# Side-chain replacements in a nanobody against a Desulfosarcina PepSY domain-containing protein

Target, a PepSY domain-containing protein from Desulfosarcina: MTIEATTWLYVAIEKTGPGEQIVGQTDTEQNISFIPAFLSKDAAEQALFHLNLEKKKKYEVQAIIYEDLSRHAAEGEFFIFVMDEDGNVVERLPAAP

Starting nanobody (VHH): QVQLVESGGGLVQVGGSLRLSCVVSGSSFSLYTVGWYRQAPGKRREMVADINSNGDTKYAGSVKGRFTISRDNAKKTSYLQMNNVKPEDTGVYYCRLRWYPNYWGQGTQVTVSS

A model of the two together, with the target as the first chain:
């Protein structure tokens, strides 16, 4: 599968009072941080059940093109893991150089 | 090192009850969804029940109303209460920490006899 700059991906967004934040996860065993990303809205919405989310905050799924997501990931030194609804990694995209 | 150990399996008569346990050793049990899966001979491993870090649950349709998943974060343990068991419930039951990374237990055999 080829992920191009204009490919649409779906991510979880934490709704805060003043703004929005893309949800990231940390693999504490491998000590890496990543943004879970999905190729469909439905997969992203099903995955919300499993993400380690705070009970009192609101979350939603939003679409973002890979180019924009890559810039956000690079700022925080996050990898981007394209995943299915079961947590399998379909594609590992690096943090930008 | 994260390890998952299932217990409580065995022989149970149709219509009976059995409680499975999954004890997790390792660090962050409370942050994971715990899943129970089963595999009958010659069949694919299938989801039975999930309980997420907030305590929300999901069940496969074939077990809804008969099985109950729970967790005790202080004991790093998940339970699967199996009531009114049927022959099709026979199989190896696995616990799983999900979502990422995924960790699996070794499984415990449940056999439903008539």
């Amino acid at each position: 599968m080829t992920i191009e700059a204009t490919t649409w991906l779906y991510v979880a967004i934490e709704k805060t009072g003043p703004g929005e934040q893309i949800v990231g996860q940390t693999d504490t065993e491998q000590n890496i941080s990543f943004i879970p990303a999905f190729l469909s809205k439905d997969a992203a919405e099903q995955a919300l059940f499993h993400l380690n989310l705070e009970k009192k905050k609101k979350y939603e799924v939003q679409a973002i093109i890979y180019e924009d997501l890559s810039r956000h990931a690079a700022e925080g030194e996050f990898f981007i893991f394209v995943m299915d609804e079961d947590g399998n990694v379909v594609e590992r995209l690096p943090a930008a150089p | 090192q994260v390890q998952l150990v299932e217990s409580g399996g065995g022989l149970v008569q149709v219509g009976g009850s059995l409680r499975l346990s999954c004890v997790v050793s390792g660090s962050s049990f409370s942050l994971y969804t715990v899943g129970w899966y089963r595999q009958a001979p010659g069949k694919r491993r299938e989801m039975v029940a999930d309980i997420n870090s907030n305590g929300d649950t999901k069940y496969a349709g074939s077990v809804k109303g008969r099985f109950t998943i729970s967790r005790d974060n202080a004991k790093k343990t998940s339970y699967l209460q199996m009531n009114n068991v049927k022959p099709e419930d026979t199989g190896v039951y696995y616990c799983r920490l999900r979502w990422y990374p995924n960790y699996w237990g070794q499984g415990t055999q449940v056999t439903v006899s008539s």

The site on the target comprised helical residues Q46, F49 and H50; strand residues Q25, T26, D27, I32, F34, F81, M83 and R92; and loop residues E29, Q30, L51, N52, L53, K55 and D86 through V89. Numbering runs sequentially along each chain and follows no antibody scheme.

All structures, and all verdicts on whether binding rose, fell or held, came from computation rather than measurement. Each variant was built on the incumbent, the best design up to that point, and compared with it. The first incumbent was the starting nanobody, which could not be placed reliably on the target.

## 1. Position 31

Replacing L with Y at binder position 31, in CDR1, left predicted binding about the same. The replacement exchanged a branched aliphatic side chain for an aromatic ring with a hydroxyl. Neither design had a dependable placement, so no contacts could be compared. The incumbent stayed.

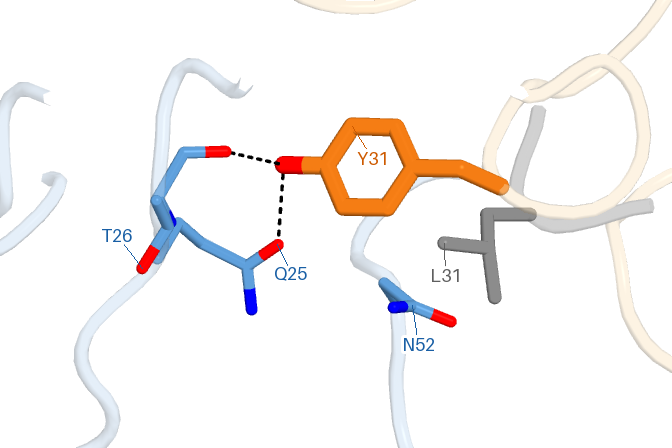
L to Y at position 31 with target Q25, T26 and N52; in close-ups the old side chain is gray, the new one orange and target residues blue. In every panel, a dashed line is a polar contact in that particular model; only those that persist from model to model count as bonds in the text.

## 2. Position 52

N to A at binder position 52, in CDR2, gave a predicted loss. Alanine removed an amide able to donate and accept hydrogen bonds. With the binding mode still unresolved, the loss could not be tied to a target partner, and N was retained.

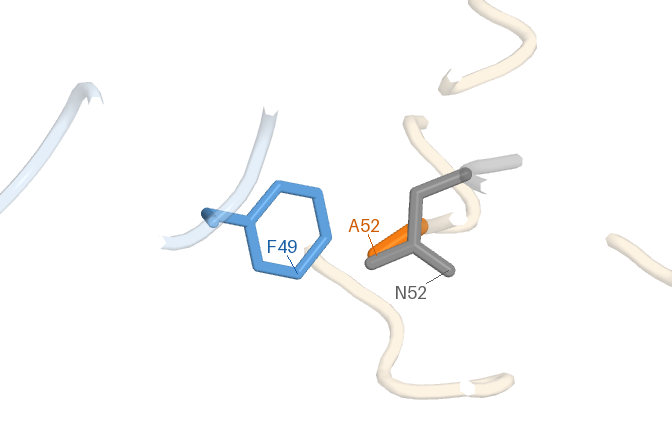
N to A at binder position 52, with target F49.

## 3. Position 52

The next variant carried N to I at binder position 52 and also showed a predicted loss. Isoleucine supplied bulk that alanine lacked, but no polar group. It produced no reliable pose either and was dropped.

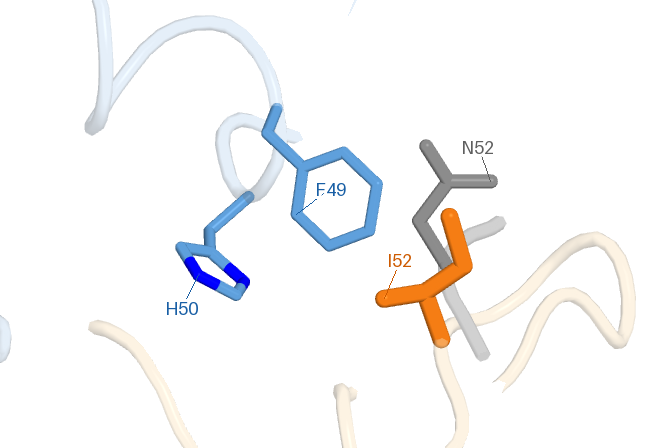
N to I at binder position 52, with target F49 and H50.

## 4. Position 52

With N to L at binder position 52, the result was again a predicted loss, and the incumbent stood. Leucine resembles asparagine in shape but is nonpolar. That A, I and L all fell short suggested that the amide mattered more than size, although no trustworthy complex was available to support this.

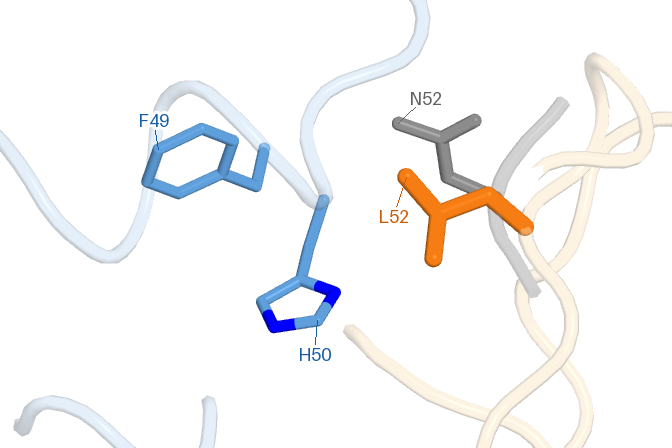
N to L at binder position 52, with target F49 and H50.

## 5. Position 58

Replacing K with E at binder position 58, in CDR2, brought a predicted loss. The charge went from positive to negative, which might be unwelcome against an acidic target. The placement remained uncertain, however, so contacts offered no explanation. K was kept.

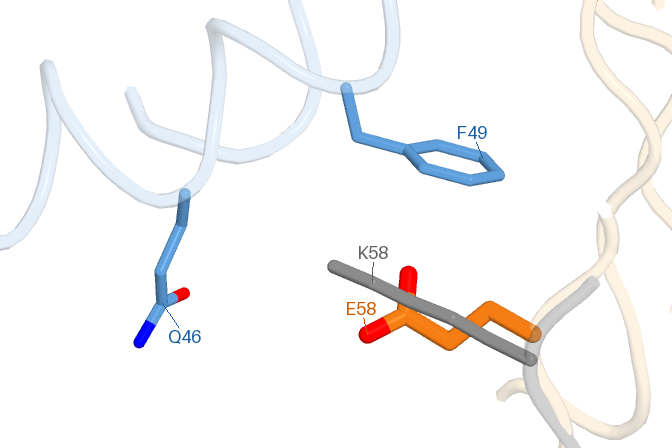
K to E at position 58, with target Q46 and F49.

## 6. Positions 31 and 52

L to H at binder position 31, together with N to I at position 52, registered a predicted loss. No credible pose emerged. Because the isoleucine had already been unfavorable alone, the pair revealed little about histidine. Both were discarded.

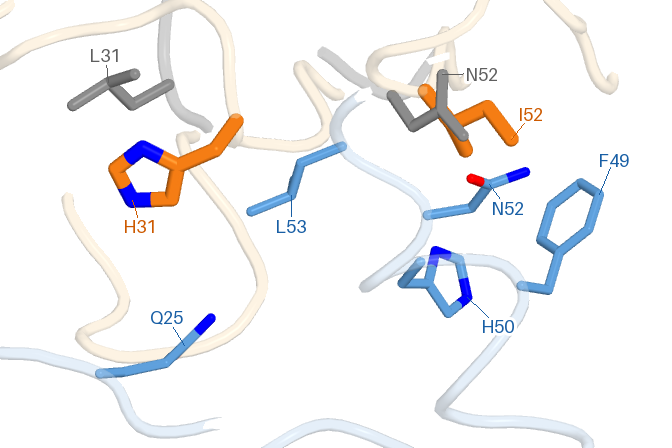
L to H at position 31 and N to I at position 52, with target Q25, F49, H50, N52 and L53.

## 7. Position 99

W to F at binder position 99, in CDR3, produced a large predicted gain. The nanobody now adopted a well-defined pose, with F99 resting against target F38, A47, H50, L51, M83 and G87.

This mostly nonpolar patch suited a plain aromatic ring. The larger indole of tryptophan may have fitted it poorly, though there was no reliable earlier pose in which to check. The variant became the incumbent.

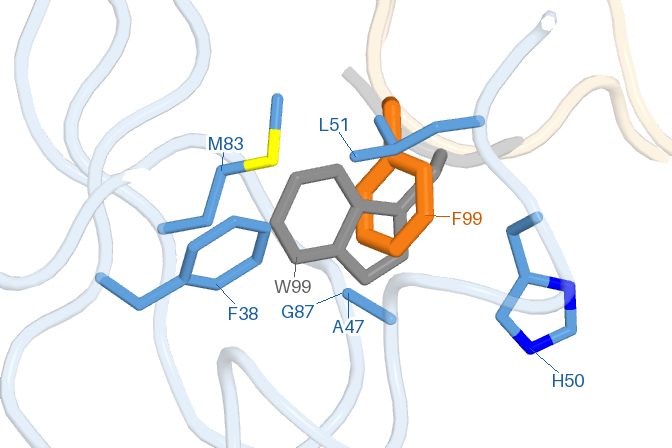
W to F at position 99, with the old binder superimposed on the new pose and target F38, A47, H50, L51, M83 and G87 drawn.

## 8. Positions 33 and 99

T to Y at binder position 33, in CDR1, and F to L at position 99 together caused a large predicted loss. The defined pose disappeared. In the incumbent, T33 had lain against target H50 and hydrogen-bonded to both its side chain and its backbone, while F99 occupied the nonpolar patch.

Tyrosine may have been too bulky for so close an approach, or leucine may have been a poor substitute for the flat ring. The variant could not separate these possibilities, and T33 and F99 were retained.

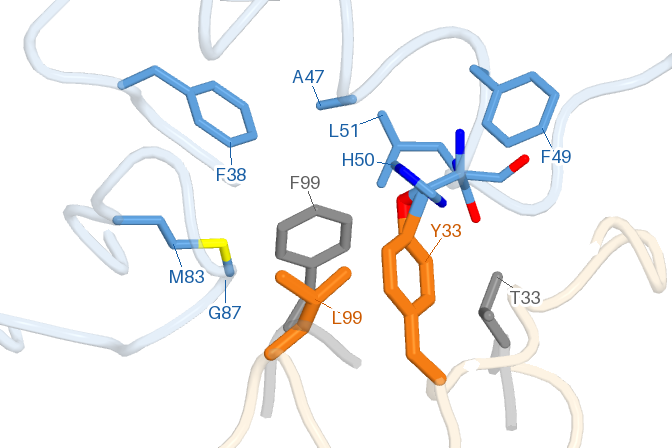
T to Y at position 33 and F to L at position 99, with target F38, A47, F49, H50, L51, M83 and G87.

## 9. Positions 101 and 102

P to N at binder position 101 and N to S at position 102, both in CDR3, yielded a large predicted gain. P101 had made no persistent contact, whereas N101 hydrogen-bonded to target R92, a natural donor for an amide oxygen. Binder N102 had touched target N88 and V89 and bonded to the V89 backbone; S102 had no lasting partner.

The interface also rearranged. Binder S28 gained a hydrogen bond to target E29, the backbone of binder L31 bonded to target N52, and binder D50 met target F49. Binder V2 left target Q30, and S28 lost its backbone bond and packing with target D27, though its side chain bonded to that residue. Binder F99 now lay against target Q25, F34 and N52.

Removing proline may have freed CDR3 to settle differently, but neither replacement was tested alone. Both entered the new incumbent.

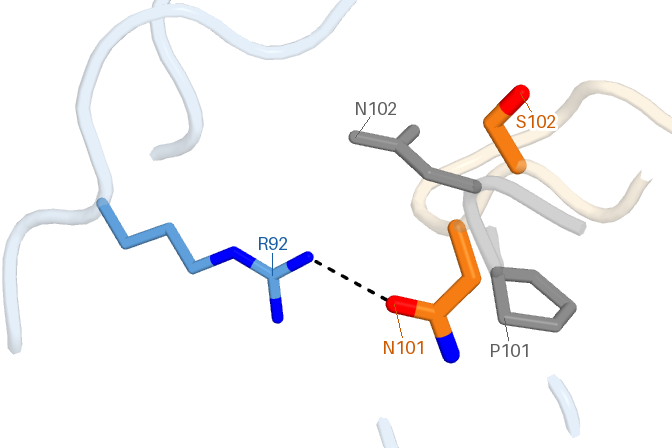
P to N at position 101 and N to S at position 102, with the old binder superimposed on the new pose and target R92 drawn.

## 10. Positions 28 and 99

A variant with S to N at binder position 28, in CDR1, and F to S at position 99 showed a predicted loss. S28 had hydrogen-bonded to target D27 and E29. N28 kept a bond to E29, reached D27 through its own backbone and added bonds to target T28. S99 bonded to target Q30 but gave up the ring's packing against Q25, F34 and N52.

Binder V2 and S27 picked up contacts around target E29 and Q30, while binder L31 lost target N52 and Y100 lost its bond to target D27. The new polar contacts apparently did not compensate, though the cost could not be assigned to either replacement. The incumbent remained.

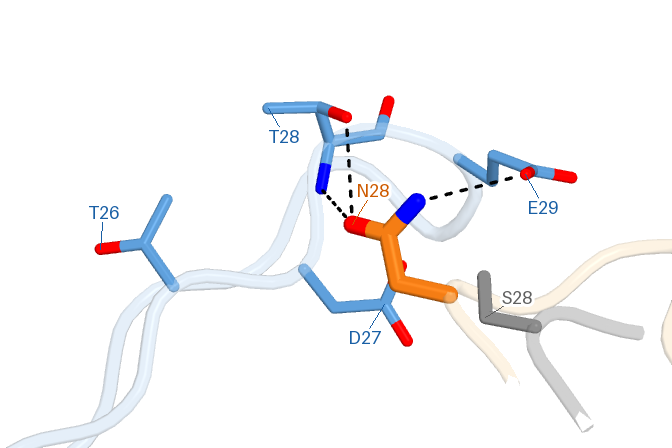
S to N at position 28, with target T26, D27, T28 and E29.

## 11. Positions 31 and 100

Pairing L to R at binder position 31 with Y to W at position 100, in CDR3, led to a predicted loss. R31 kept the backbone bond to target N52 and reached the backbone of target T26, but lacked leucine's packing against D27 and N52. W100, like Y100, bonded to target D27 and touched I32, F34 and F81. It also met Q30, but lost the packing against D27 and the backbone bond to R92.

Binder N101 also let go of target R92, and the S28 side chain lost D27 and E29, although its backbone found E29. The larger residues may have displaced both loops from their polar partners. Neither was carried forward.

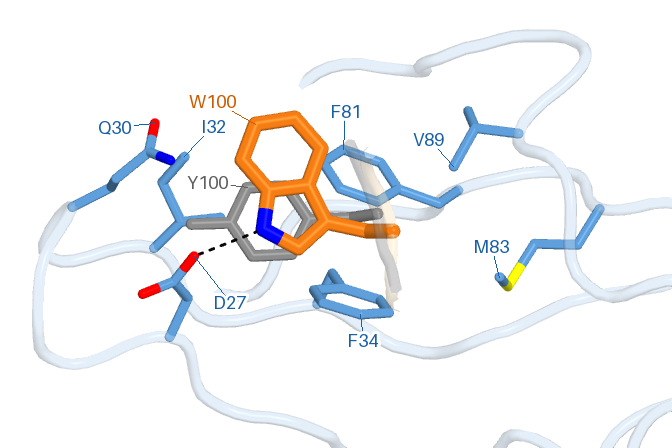
Y to W at position 100, with target D27, Q30, I32, F34, F81, M83 and V89.

## 12. Position 31

L to Y at binder position 31, now on the incumbent from variant 9, gave a predicted loss. Y31 still touched target D27, kept the backbone bond to target N52 and added a hydrogen bond to T28. It no longer packed against N52, and binder S28 lost its bond to D27 while gaining a backbone bond to E29.

The rigid ring may have fitted this spot less well than leucine, a cost that might not have shown in the poorly placed starting design. L31 stayed.

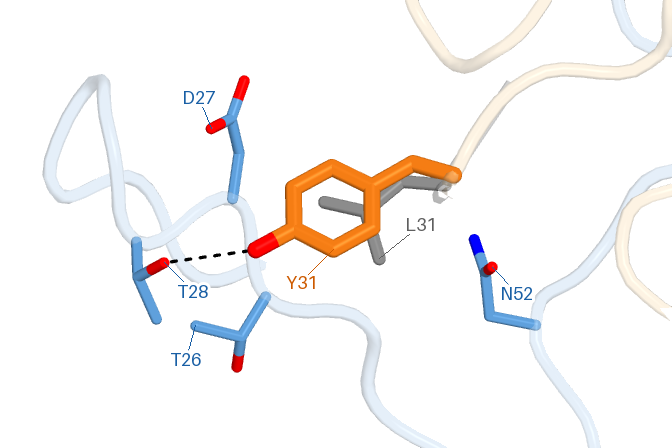
L to Y at position 31, with target T26, D27, T28 and N52.

## 13. Positions 33 and 98

T to S at binder position 33 and R to Y at position 98, in CDR3, resulted in a large predicted loss. S33 preserved threonine's hydrogen bond and packing with target H50. R98 had bonded to the backbone of target D86 and leaned on G87; Y98 instead bonded to the G87 backbone and touched G87 and H50. Binder S28 drew closer to target E29, but Y100 lost its backbone bond to target R92.

The contacts changed more at position 98, where a positive charge beside acidic D86 was also removed. That made it the likelier cause, without clearing the serine. Both replacements were rejected.

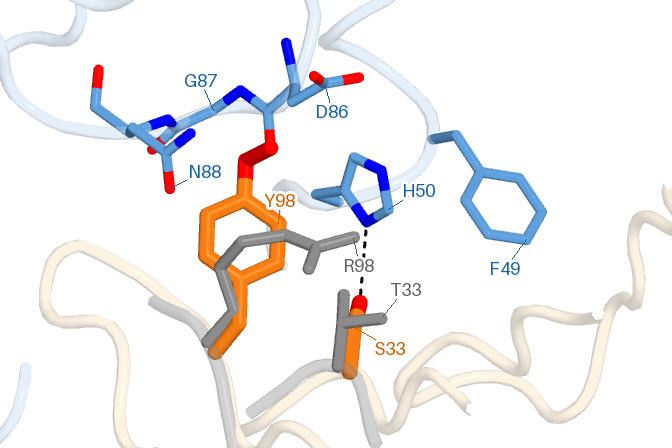
T to S at position 33 and R to Y at position 98, with target F49, H50, D86, G87 and N88.

## 14. Positions 28 and 31

For S to Y at binder position 28 combined with L to G at position 31, the outcome was a large predicted loss. Y28 lay against target E29 and bonded to it through its backbone, but the serine hydroxyl's bonds to D27 and E29 were gone. G31 only grazed target N52, without leucine's packing or backbone bond.

Binder R98 gained a bond to target H50, while Y100 lost its backbone bond to R92. Together the replacements probably loosened CDR1, with glycine adding flexibility. The incumbent was unchanged.

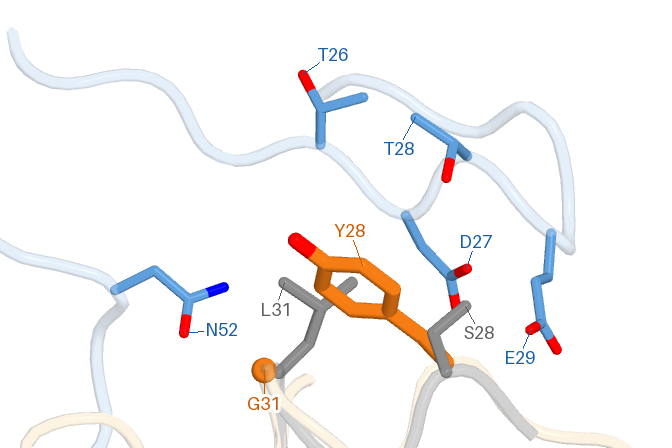
S to Y at position 28 and L to G at position 31, with target T26, D27, T28, E29 and N52.

## 15. Position 98

Alone, R to P at binder position 98 incurred a large predicted loss. P98 still touched target G87 but made no bond to the D86 backbone. Binder F99 lost target Q25, and CDR1 shifted: G26 and S28 made backbone bonds to target Q30 and D27, respectively, while the bonds from S28 to E29 and from L31 to N52 disappeared.

Both variants lacking R98 thus lost the D86 bond and fared much worse, which suggested an anchoring role for arginine. Proline may also have distorted CDR3. R98 was kept.

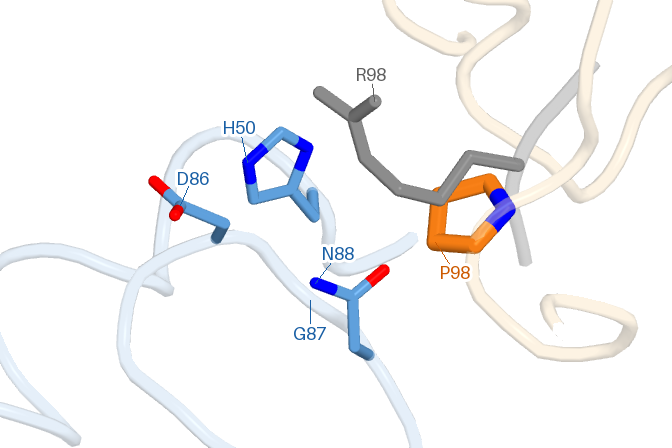
R to P at position 98, with target H50, D86, G87 and N88.

## 16. Position 31

Predicted binding was essentially unchanged by L to Q at binder position 31. Q31 gave up packing against target D27 but retained both the packing and the backbone bond with target N52. Its amide added hydrogen bonds to T28, N52 and the backbones of T26 and T28.

Binder S28 lost its bonds to target D27 and E29, now simply resting against E29. Binder R96 switched from target N88 to the D86 backbone, and R98 gained a bond to target H50. Gains and losses appeared to cancel, so the incumbent stayed.

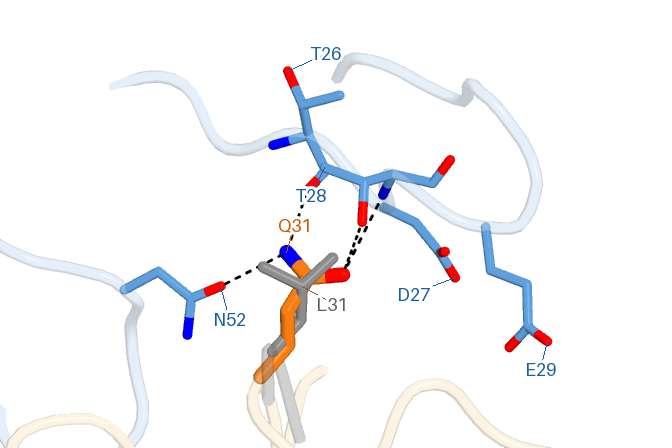
L to Q at position 31, with target T26, D27, T28, E29 and N52.

## The best design

The best design was variant 9, carrying W to F at position 99, P to N at position 101 and N to S at position 102. It had a confidently modelled interface and a large predicted gain over the start.

Final sequence: QVQLVESGGGLVQVGGSLRLSCVVSGSSFSLYTVGWYRQAPGKRREMVADINSNGDTKYAGSVKGRFTISRDNAKKTSYLQMNNVKPEDTGVYYCRLRFYNSYWGQGTQVTVSS

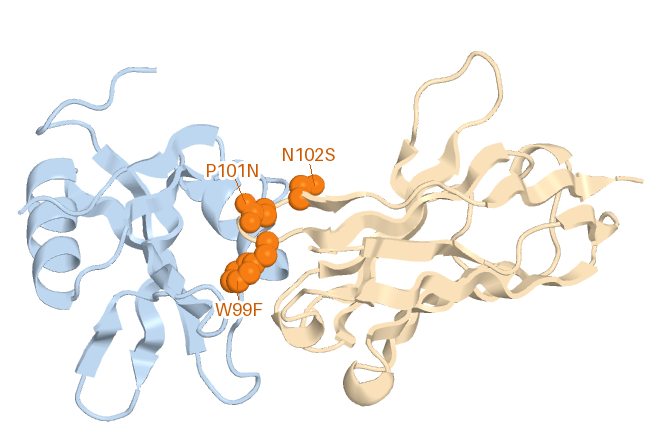
The whole final complex, with the target pale blue, the binder pale orange and side chains that differ from the start as orange spheres.

## What this target wants from a binder

In CDR3, the predictions favored a positively charged R98 reaching the target D86 backbone, and F rather than W at position 99, finally seated against target Q25, F34 and N52. Binder Y100 combined ring packing against target I32, F34 and F81 with hydrogen bonds to D27 and R92. N101, bonded to target R92, was favored as a pair with S102. Binder R96 bonded to target N88 but was never varied.

In CDR1, the predictions favored a small hydroxyl-bearing S28 for target D27 and E29, a medium-sized L or Q at position 31 against target N52, and T33 against target H50. In CDR2, binder N52 bonded to the backbone of target F49, and binder D50, N52 and K58 rested against that residue. Binder S53 and N54, both untested, reached target N52, L53 and K55.

The single replacements to avoid were P at position 98 and, in the final pose, Y at position 31. Aliphatic residues at position 52 and E at position 58 were disfavored too, though only before a pose was established. Replacements at positions 28, 33 and 100, and L or S at position 99, lost only in pairs, so their individual costs remained uncertain. Throughout, a new hydrogen bond did not ensure a predicted gain when existing packing or neighboring bonds were lost.